# Fitting a minibinder to an SGTA dimerisation domain protein

How can one small protein cover greasy side chains while also pairing with the charges beside them? That is the problem posed by this site on an SGTA homodimerisation domain-containing protein from flowering plants (Mesangiospermae), where acidic, basic and nonpolar helical residues adjoin loops rich in hydrophobic ones.

Target sequence: MASDLVTKANEAFIDDHFELAVDLYSQAIAITPNNADLFADRAQANIKLRNFTGNLFVNMIPLHSW

Starting binder, 80 residues: PSEPELFLLNAALFFSFTVHQYVQAIKNGASKARIRRLFLRLKDVYQEMQKVAEEYGIDPDFLKYSPEEKEVIKLIEEDN

Predicted complex (target, then binder):
């Protein structure tokens, strides 16, 4: 369920396991793709990973939320 | 731009978006918990951006913050 994934993702983020957090947020997004808070959570985790690629664009969805 | 500069530009876009969300949450009377969550996200992102700029020797003026964003940055810096 998406709520269990979000709970685990948040725990991973708090524990500084940011790669795990991104993966779990991504799984939750696949279930509930219209939840803007999950995209923001994933973007924050990617920033903590210092992902120097364009991953922020992938994590910033939907475009109309900008 | 270099890889760290590209990171800062992308992080700045996310910071700007989140400042907008924070300001709108206050204007719309969102819950205190929602406003605090947005502020803590802004603080976390800003601190990471500052660490990257310092580590890679990037000029503080590389990023141009709006007046609204500068006010939020003051609040972040005062939260310590």
């Amino acid at each position: 369920m998406a709520s269990d994934l979000v709970t685990k993702a948040n725990e991973a983020f708090i524990d500084d396991h940011f790669e795990l957090a991104v993966d779990l947020y991504s799984q939750a997004i696949a279930i509930t793709p219209n939840n803007a808070d999950l995209f923001a959570d994933r973007a924050q985790a990617n920033i903590k990973l210092r992902n120097f690629t364009g991953n922020l664009f992938v994590n910033m969805i939907p475009l109309h939320s900008w | 731009p270099s890889e760290p500069e590209l990171f800062l530009l992308n992080a700045a876009l996310f910071f700007s978006f989140t400042v907008h969300q924070y300001v709108q949450a206050i204007k719309n009377g969102a819950s205190k918990a929602r406003i605090r969550r947005l502020f803590l996200r802004l603080k976390d992102v800003y601190q990471e951006m500052q660490k990257v700029a310092e580590e890679y020797g990037i000029d503080p003026d590389f990023l141009k913050y709006s007046p609204e964003e500068k006010e939020v940055i003051k609040l972040i810096e005062e939260d310590n």

The binder's helix 1 initially offers mostly nonpolar contacts, and its helix 2 mostly charged ones. All structures and binding outcomes here are computed predictions, untested by experiment. Every change is in the binder, and each mutant is built from and compared with the best design so far, called the reference.

## Mutant 1

Q: For predicted binding, is R41H an upgrade or a downgrade?

A: A large downgrade. In the reference, R41 on helix 2 forms a salt bridge with target D41, hydrogen-bonds to target Q44 and rests against target A40. The mutant cannot be placed reliably. Histidine, shorter and mostly neutral, probably lacks the reach and charge for this role.

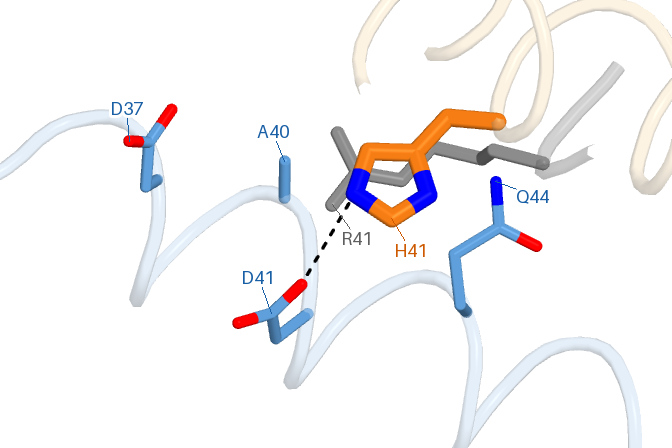
R41H, with the old side chain gray, the new one orange, and target D37, A40, D41 and Q44 blue. In every panel, a dashed line is a polar contact in that particular model; a bond that most other predictions lack is treated as absent in the text.

## Mutant 2

Q: Do R41W, V45E and Y56L, all on helix 2, make the modelled binder stickier?

A: No, far less sticky, with no dependable bound structure predicted. Tryptophan cannot replace the salt bridge to target D41, glutamate puts a charge where valine met target I47, and leucine replaces a tyrosine that grazed target F52. Their separate effects are unknown.

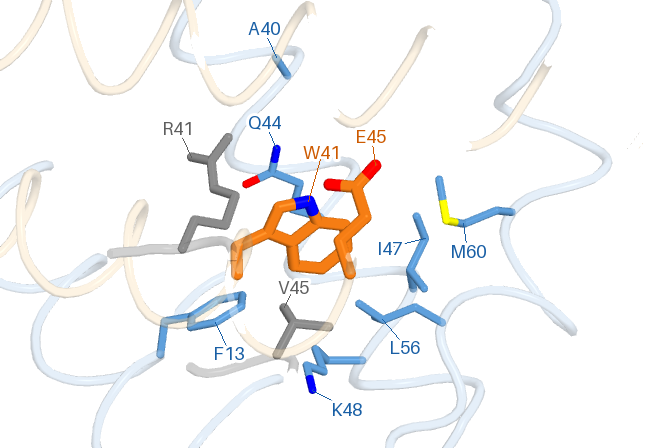
R41W and V45E, shown with target A40, Q44, I47 and K48.

## Mutant 3

Q: Would E48L be expected to raise or lower binding?

A: Lower it, most likely. E48 on helix 2 lies against target I47 and pairs with target K48 and R50. Leucine still touches I47 and K48 but forms no salt bridges, and binder A11 loses contact with I47. Charge pairing appears to matter beside this basic patch.

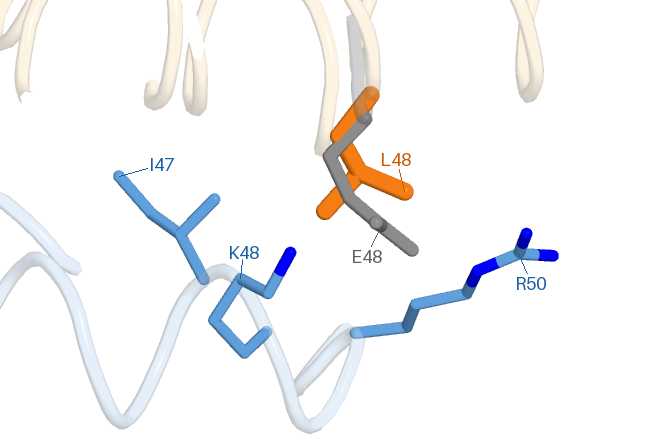
E48L, shown with target I47, K48 and R50.

## Mutant 4

Q: Is the mutant with A11L and V52I likely to gain or lose affinity?

A: Likely to lose affinity. On helix 1, L11 keeps target I47 and adds target F52, while I52 on helix 2 still meets target R50. Binder R41 gains a salt bridge to target D37, but binder E3, F7 and D44 lose packing. The extra bulk may disturb its neighbours' fit.

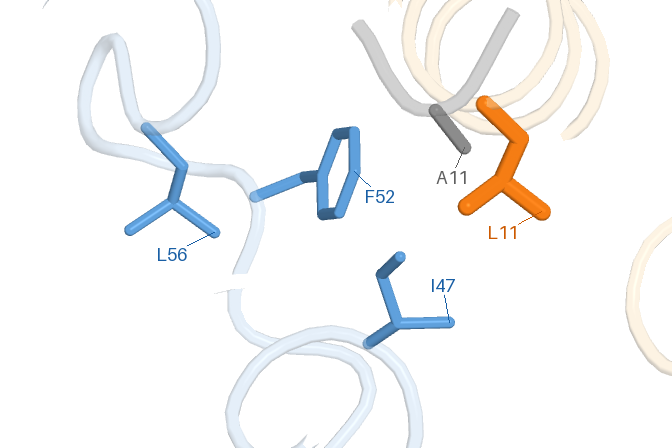
A11L, shown with target I47, F52 and L56.

## Mutant 5

Q: In predicted binding, is F7H with D44N an improvement or a regression?

A: A large regression, and no trustworthy pose emerges. F7 on helix 1 covers target I47, R50 and F52 in the reference, while D44 on helix 2 bonds with target Q44 and K48. A more polar ring, a missing charge or both could be responsible.

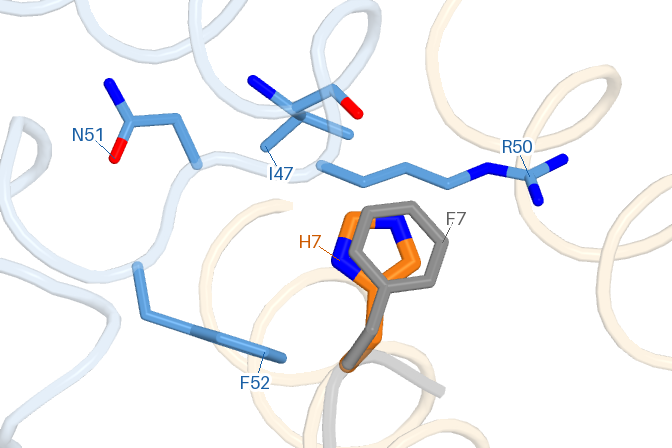
F7H, shown with target I47, R50 and F52.

## Mutant 6

Q: Is L13R a predicted upgrade or downgrade for binding?

A: Neither; a sideways move, so the reference stays. This helix 1 leucine only brushes target F57, and arginine only brushes target M60. Neither seems to contribute much.

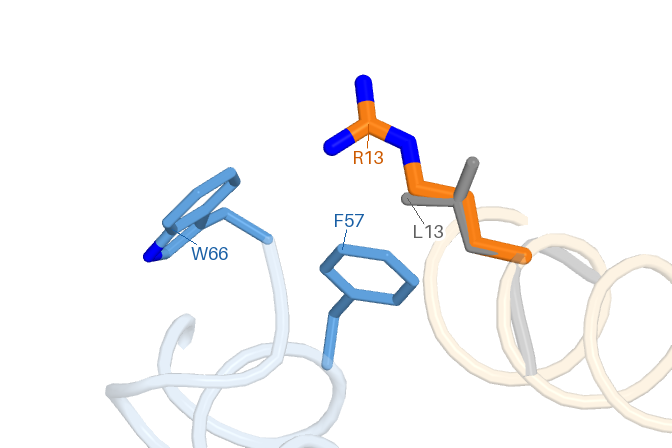
L13R, shown with target F57 and W66.

## Mutant 7

Q: Are E3A and F14L, on helix 1, predicted to make the binder stickier?

A: Yes, stickier, and both carry forward. A3 retains contact with target F52. L14 keeps phenylalanine's seat on target A40, A43, Q44 and I47, trading target M60 for I61. Binder F17 also leaves M60, while binder Q21 gains a hydrogen bond to target D37. The smaller leucine may let the helix settle differently, though neither change is tested alone.

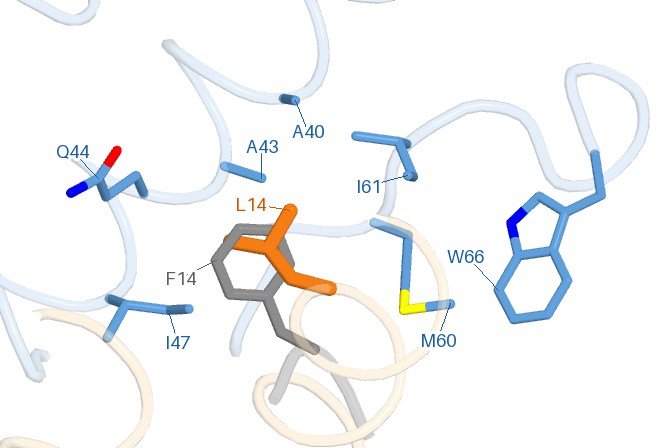
F14L, shown with target A40, A43, Q44, I47, M60 and I61.

## Mutant 8

Q: Would F7A with S16V be expected to raise or lower binding?

A: Lower it sharply, most likely. F7 spans target I47, R50, F52 and F57, whereas alanine reaches only F52. Further along helix 1, S16V gives up a faint touch on target W66. Losing the ring's broad nonpolar surface is a plausible cause, but it is not isolated.

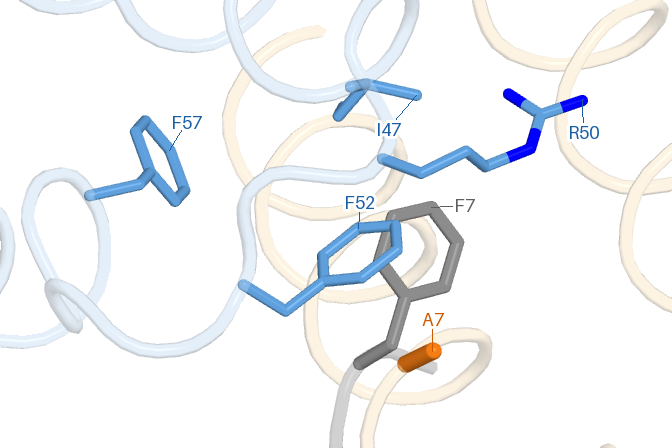
F7A, shown with target I47, R50, F52 and F57.

## Mutant 9

Q: With N10V and Y56H, is the binder likely to gain or lose affinity?

A: Likely to lose affinity. Position 10 on helix 1 exchanges target F57 for L56 and M60, and position 56 on helix 2 lets go of target F52. The new nonpolar contacts apparently fail to make up for those lost with the aromatic loop residues.

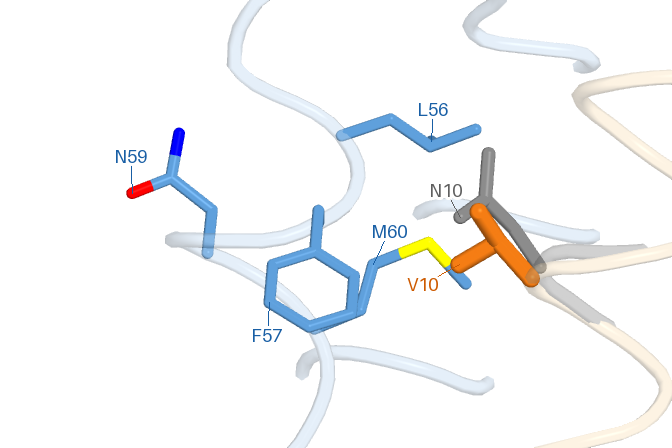
N10V, shown with target L56, F57 and M60.

## Mutant 10

Q: In modelled binding, is L13Y an improvement or a regression?

A: An improvement, and the new reference. Leucine now rests against target M60. Tyrosine instead lies against target I61 and W66, hydrogen-bonding to W66 and the I61 backbone, and binder H20 also gains contact with W66. A ring with a polar tip seems to suit a greasy loop that offers hydrogen-bond partners.

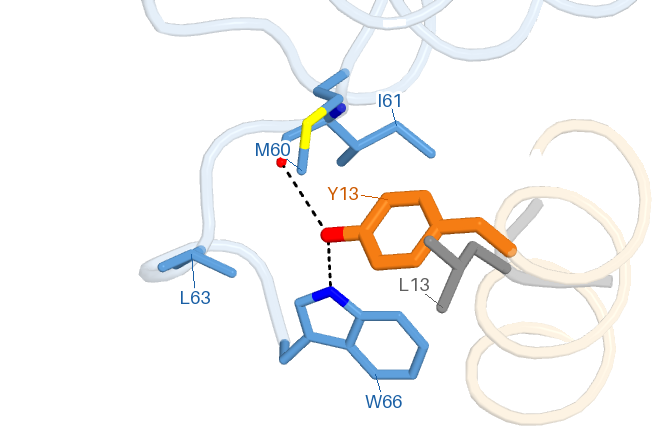
L13Y, shown with target M60, I61, L63 and W66.

## Mutant 11

Q: For computed binding, is F17D with R37Y an upgrade or a downgrade?

A: A large downgrade, leaving no reliable complex. In the reference, F17 on helix 1 nestles against target I61, S65 and W66, and R37 on helix 2 pairs with target D41. Putting a charge among hydrophobic residues and removing a salt bridge could each be costly.

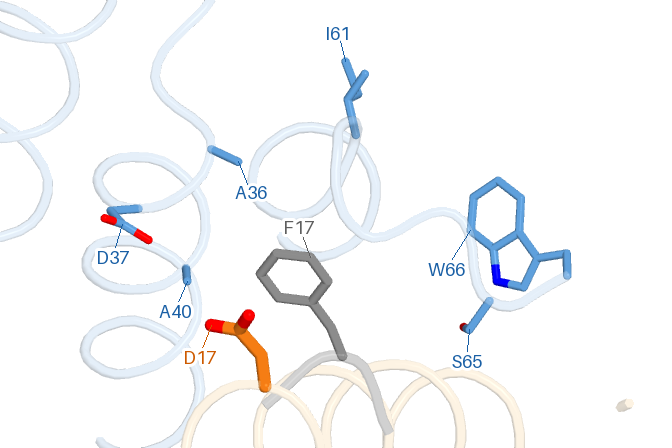
F17D, shown with target A36, A40, I61, S65 and W66.

## Mutant 12

Q: Are N10Q, H20F and K51D expected to make the binder stickier?

A: Yes, stickier, and all join the reference. The longer Q10 keeps target L56 and F57, adds V58 and hydrogen-bonds to the F57 backbone. F20 on helix 1 meets target W66 as histidine did, and D51 on helix 2, like lysine, only skims target R50. Binder Y13 loses its backbone bond to target I61. Glutamine's reach may help, but the credit belongs to the set.

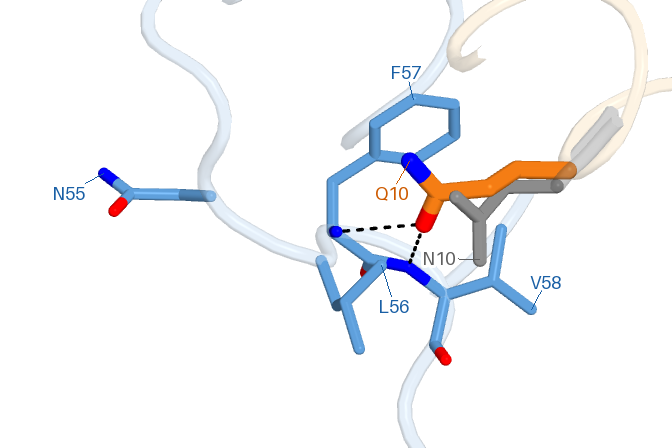
N10Q, shown with target N55, L56, F57 and V58.

## Mutant 13

Q: Would F7I, R37Q and R41K be expected to raise or lower binding?

A: Lower it greatly, most likely. I7 keeps target R50 and F52 but misses I47 and F57. Q37 loses the salt bridge to target D41. K41 preserves its own, yet lacks arginine's contacts with target A40 and Q44. Similar greasiness or charge may be insufficient without the shape.

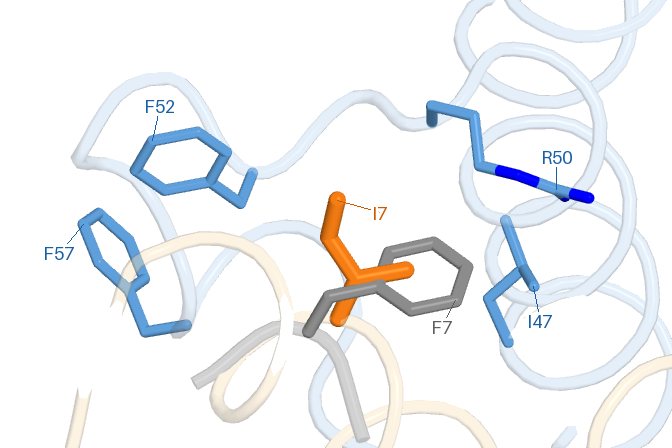
F7I, shown with target I47, R50, F52 and F57.

## Mutant 14

Q: Is the D44K mutant likely to gain or lose affinity?

A: Likely to lose a great deal. Aspartate hydrogen-bonds to target Q44 and pairs with target K48, whereas lysine merely grazes Q44. Binder R37 also loses its salt bridge to target D41. The reversed charge probably turns attraction to K48 into repulsion.

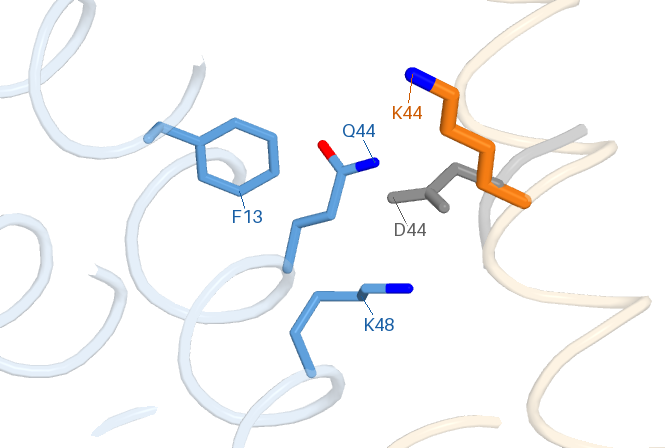
D44K, shown with target F13, Q44 and K48.

## Mutant 15

Q: In predicted binding, is L6R with R41Q an improvement or a regression?

A: A large regression. Position 6 on helix 1 hardly reaches the target either way. Q41 offers target D41 a hydrogen bond in place of a salt bridge. Binder D44 loses its bond to target Q44, and binder E48 its pairing with target K48. Together with R41H, this suggests that arginine supports a wider polar network.

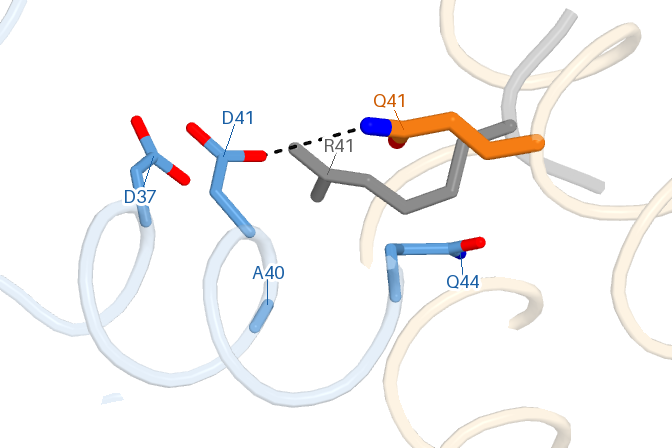
R41Q, shown with target D37, A40, D41 and Q44.

## Mutant 16

Q: For modelled binding, is Y13G an upgrade or a downgrade?

A: A downgrade. Tyrosine covers target V58, I61 and W66 and hydrogen-bonds to W66, while glycine scarcely reaches I61. The lost contacts probably explain this, and glycine may also loosen helix 1.

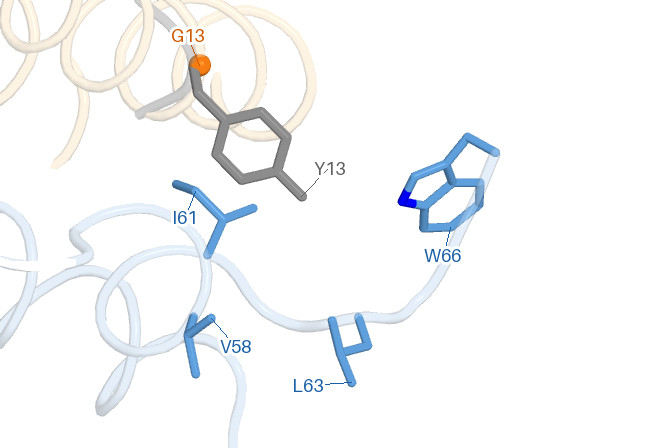
Y13G, shown with target V58, I61, L63 and W66.

## Mutant 17

Q: Are Q10R, Y13F and E48D predicted to make the binder stickier?

A: No, less sticky. R10 only skims target G54 and F57, losing the backbone hydrogen bond. Binder F13 keeps target I61 and W66 but has no hydroxyl to bond with W66. The shorter D48 pairs with target K48 but no longer R50. Any of these losses could contribute.

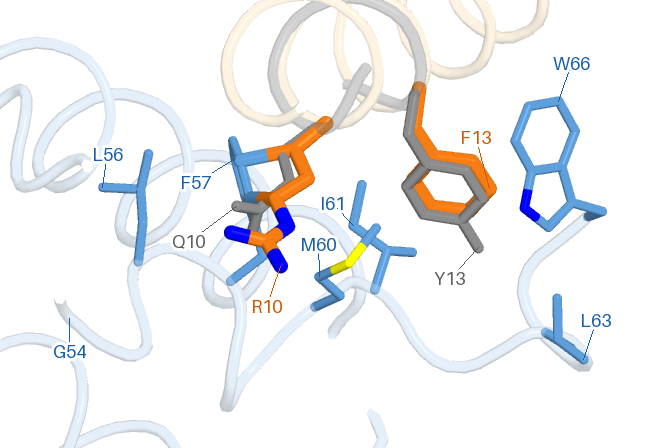
Y13F and Q10R, shown with target G54, L56, F57, I61 and W66.

## What this target wants

The best design is mutant 12, which carries E3A, N10Q, L13Y, F14L, H20F and K51D. Its modelled interface is confident, and its predicted binding is far better than the starting design's.

Final sequence: PSAPELFLLQAAYLFSFTVFQYVQAIKNGASKARIRRLFLRLKDVYQEMQDVAEEYGIDPDFLKYSPEEKEVIKLIEEDN

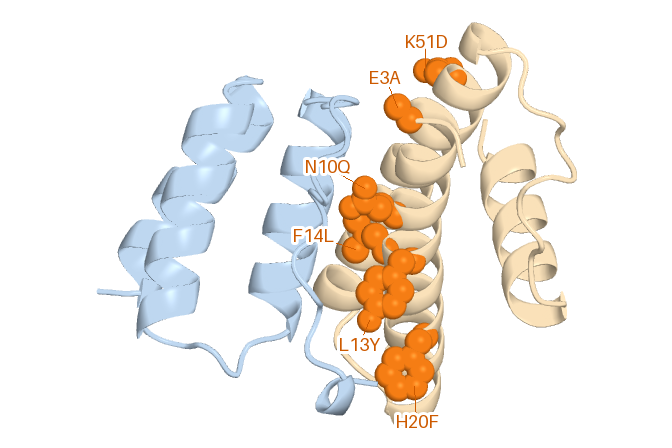
The final complex, with the target pale blue, the binder pale orange and side chains that differ from the start as orange spheres.

On helix 1, the predictions favor fitted nonpolar side chains: aromatic F7 over target I47, F52 and F57, small A11 and medium-sized L14 beside target I47, and F17 and F20 against target W66. They also favor residues that both pack and hydrogen-bond along the target's loop, namely Q10 and Y13.

On helix 2, they favor complementary charges: R37 and R41 facing target D41, then D44 and E48 facing the basic patch of target K48 and R50, with nonpolar V45 against target I47. Binder R34 and E55 extend this charge pattern but are never varied.

Single changes support Y13, R41, D44 and E48 most directly, while the other preferences rest on combined changes. The predictions argue against replacing R41, removing or reversing paired charges, stripping the rings from positions 7 and 13, crowding position 11, and placing acids at the nonpolar positions 17 and 45.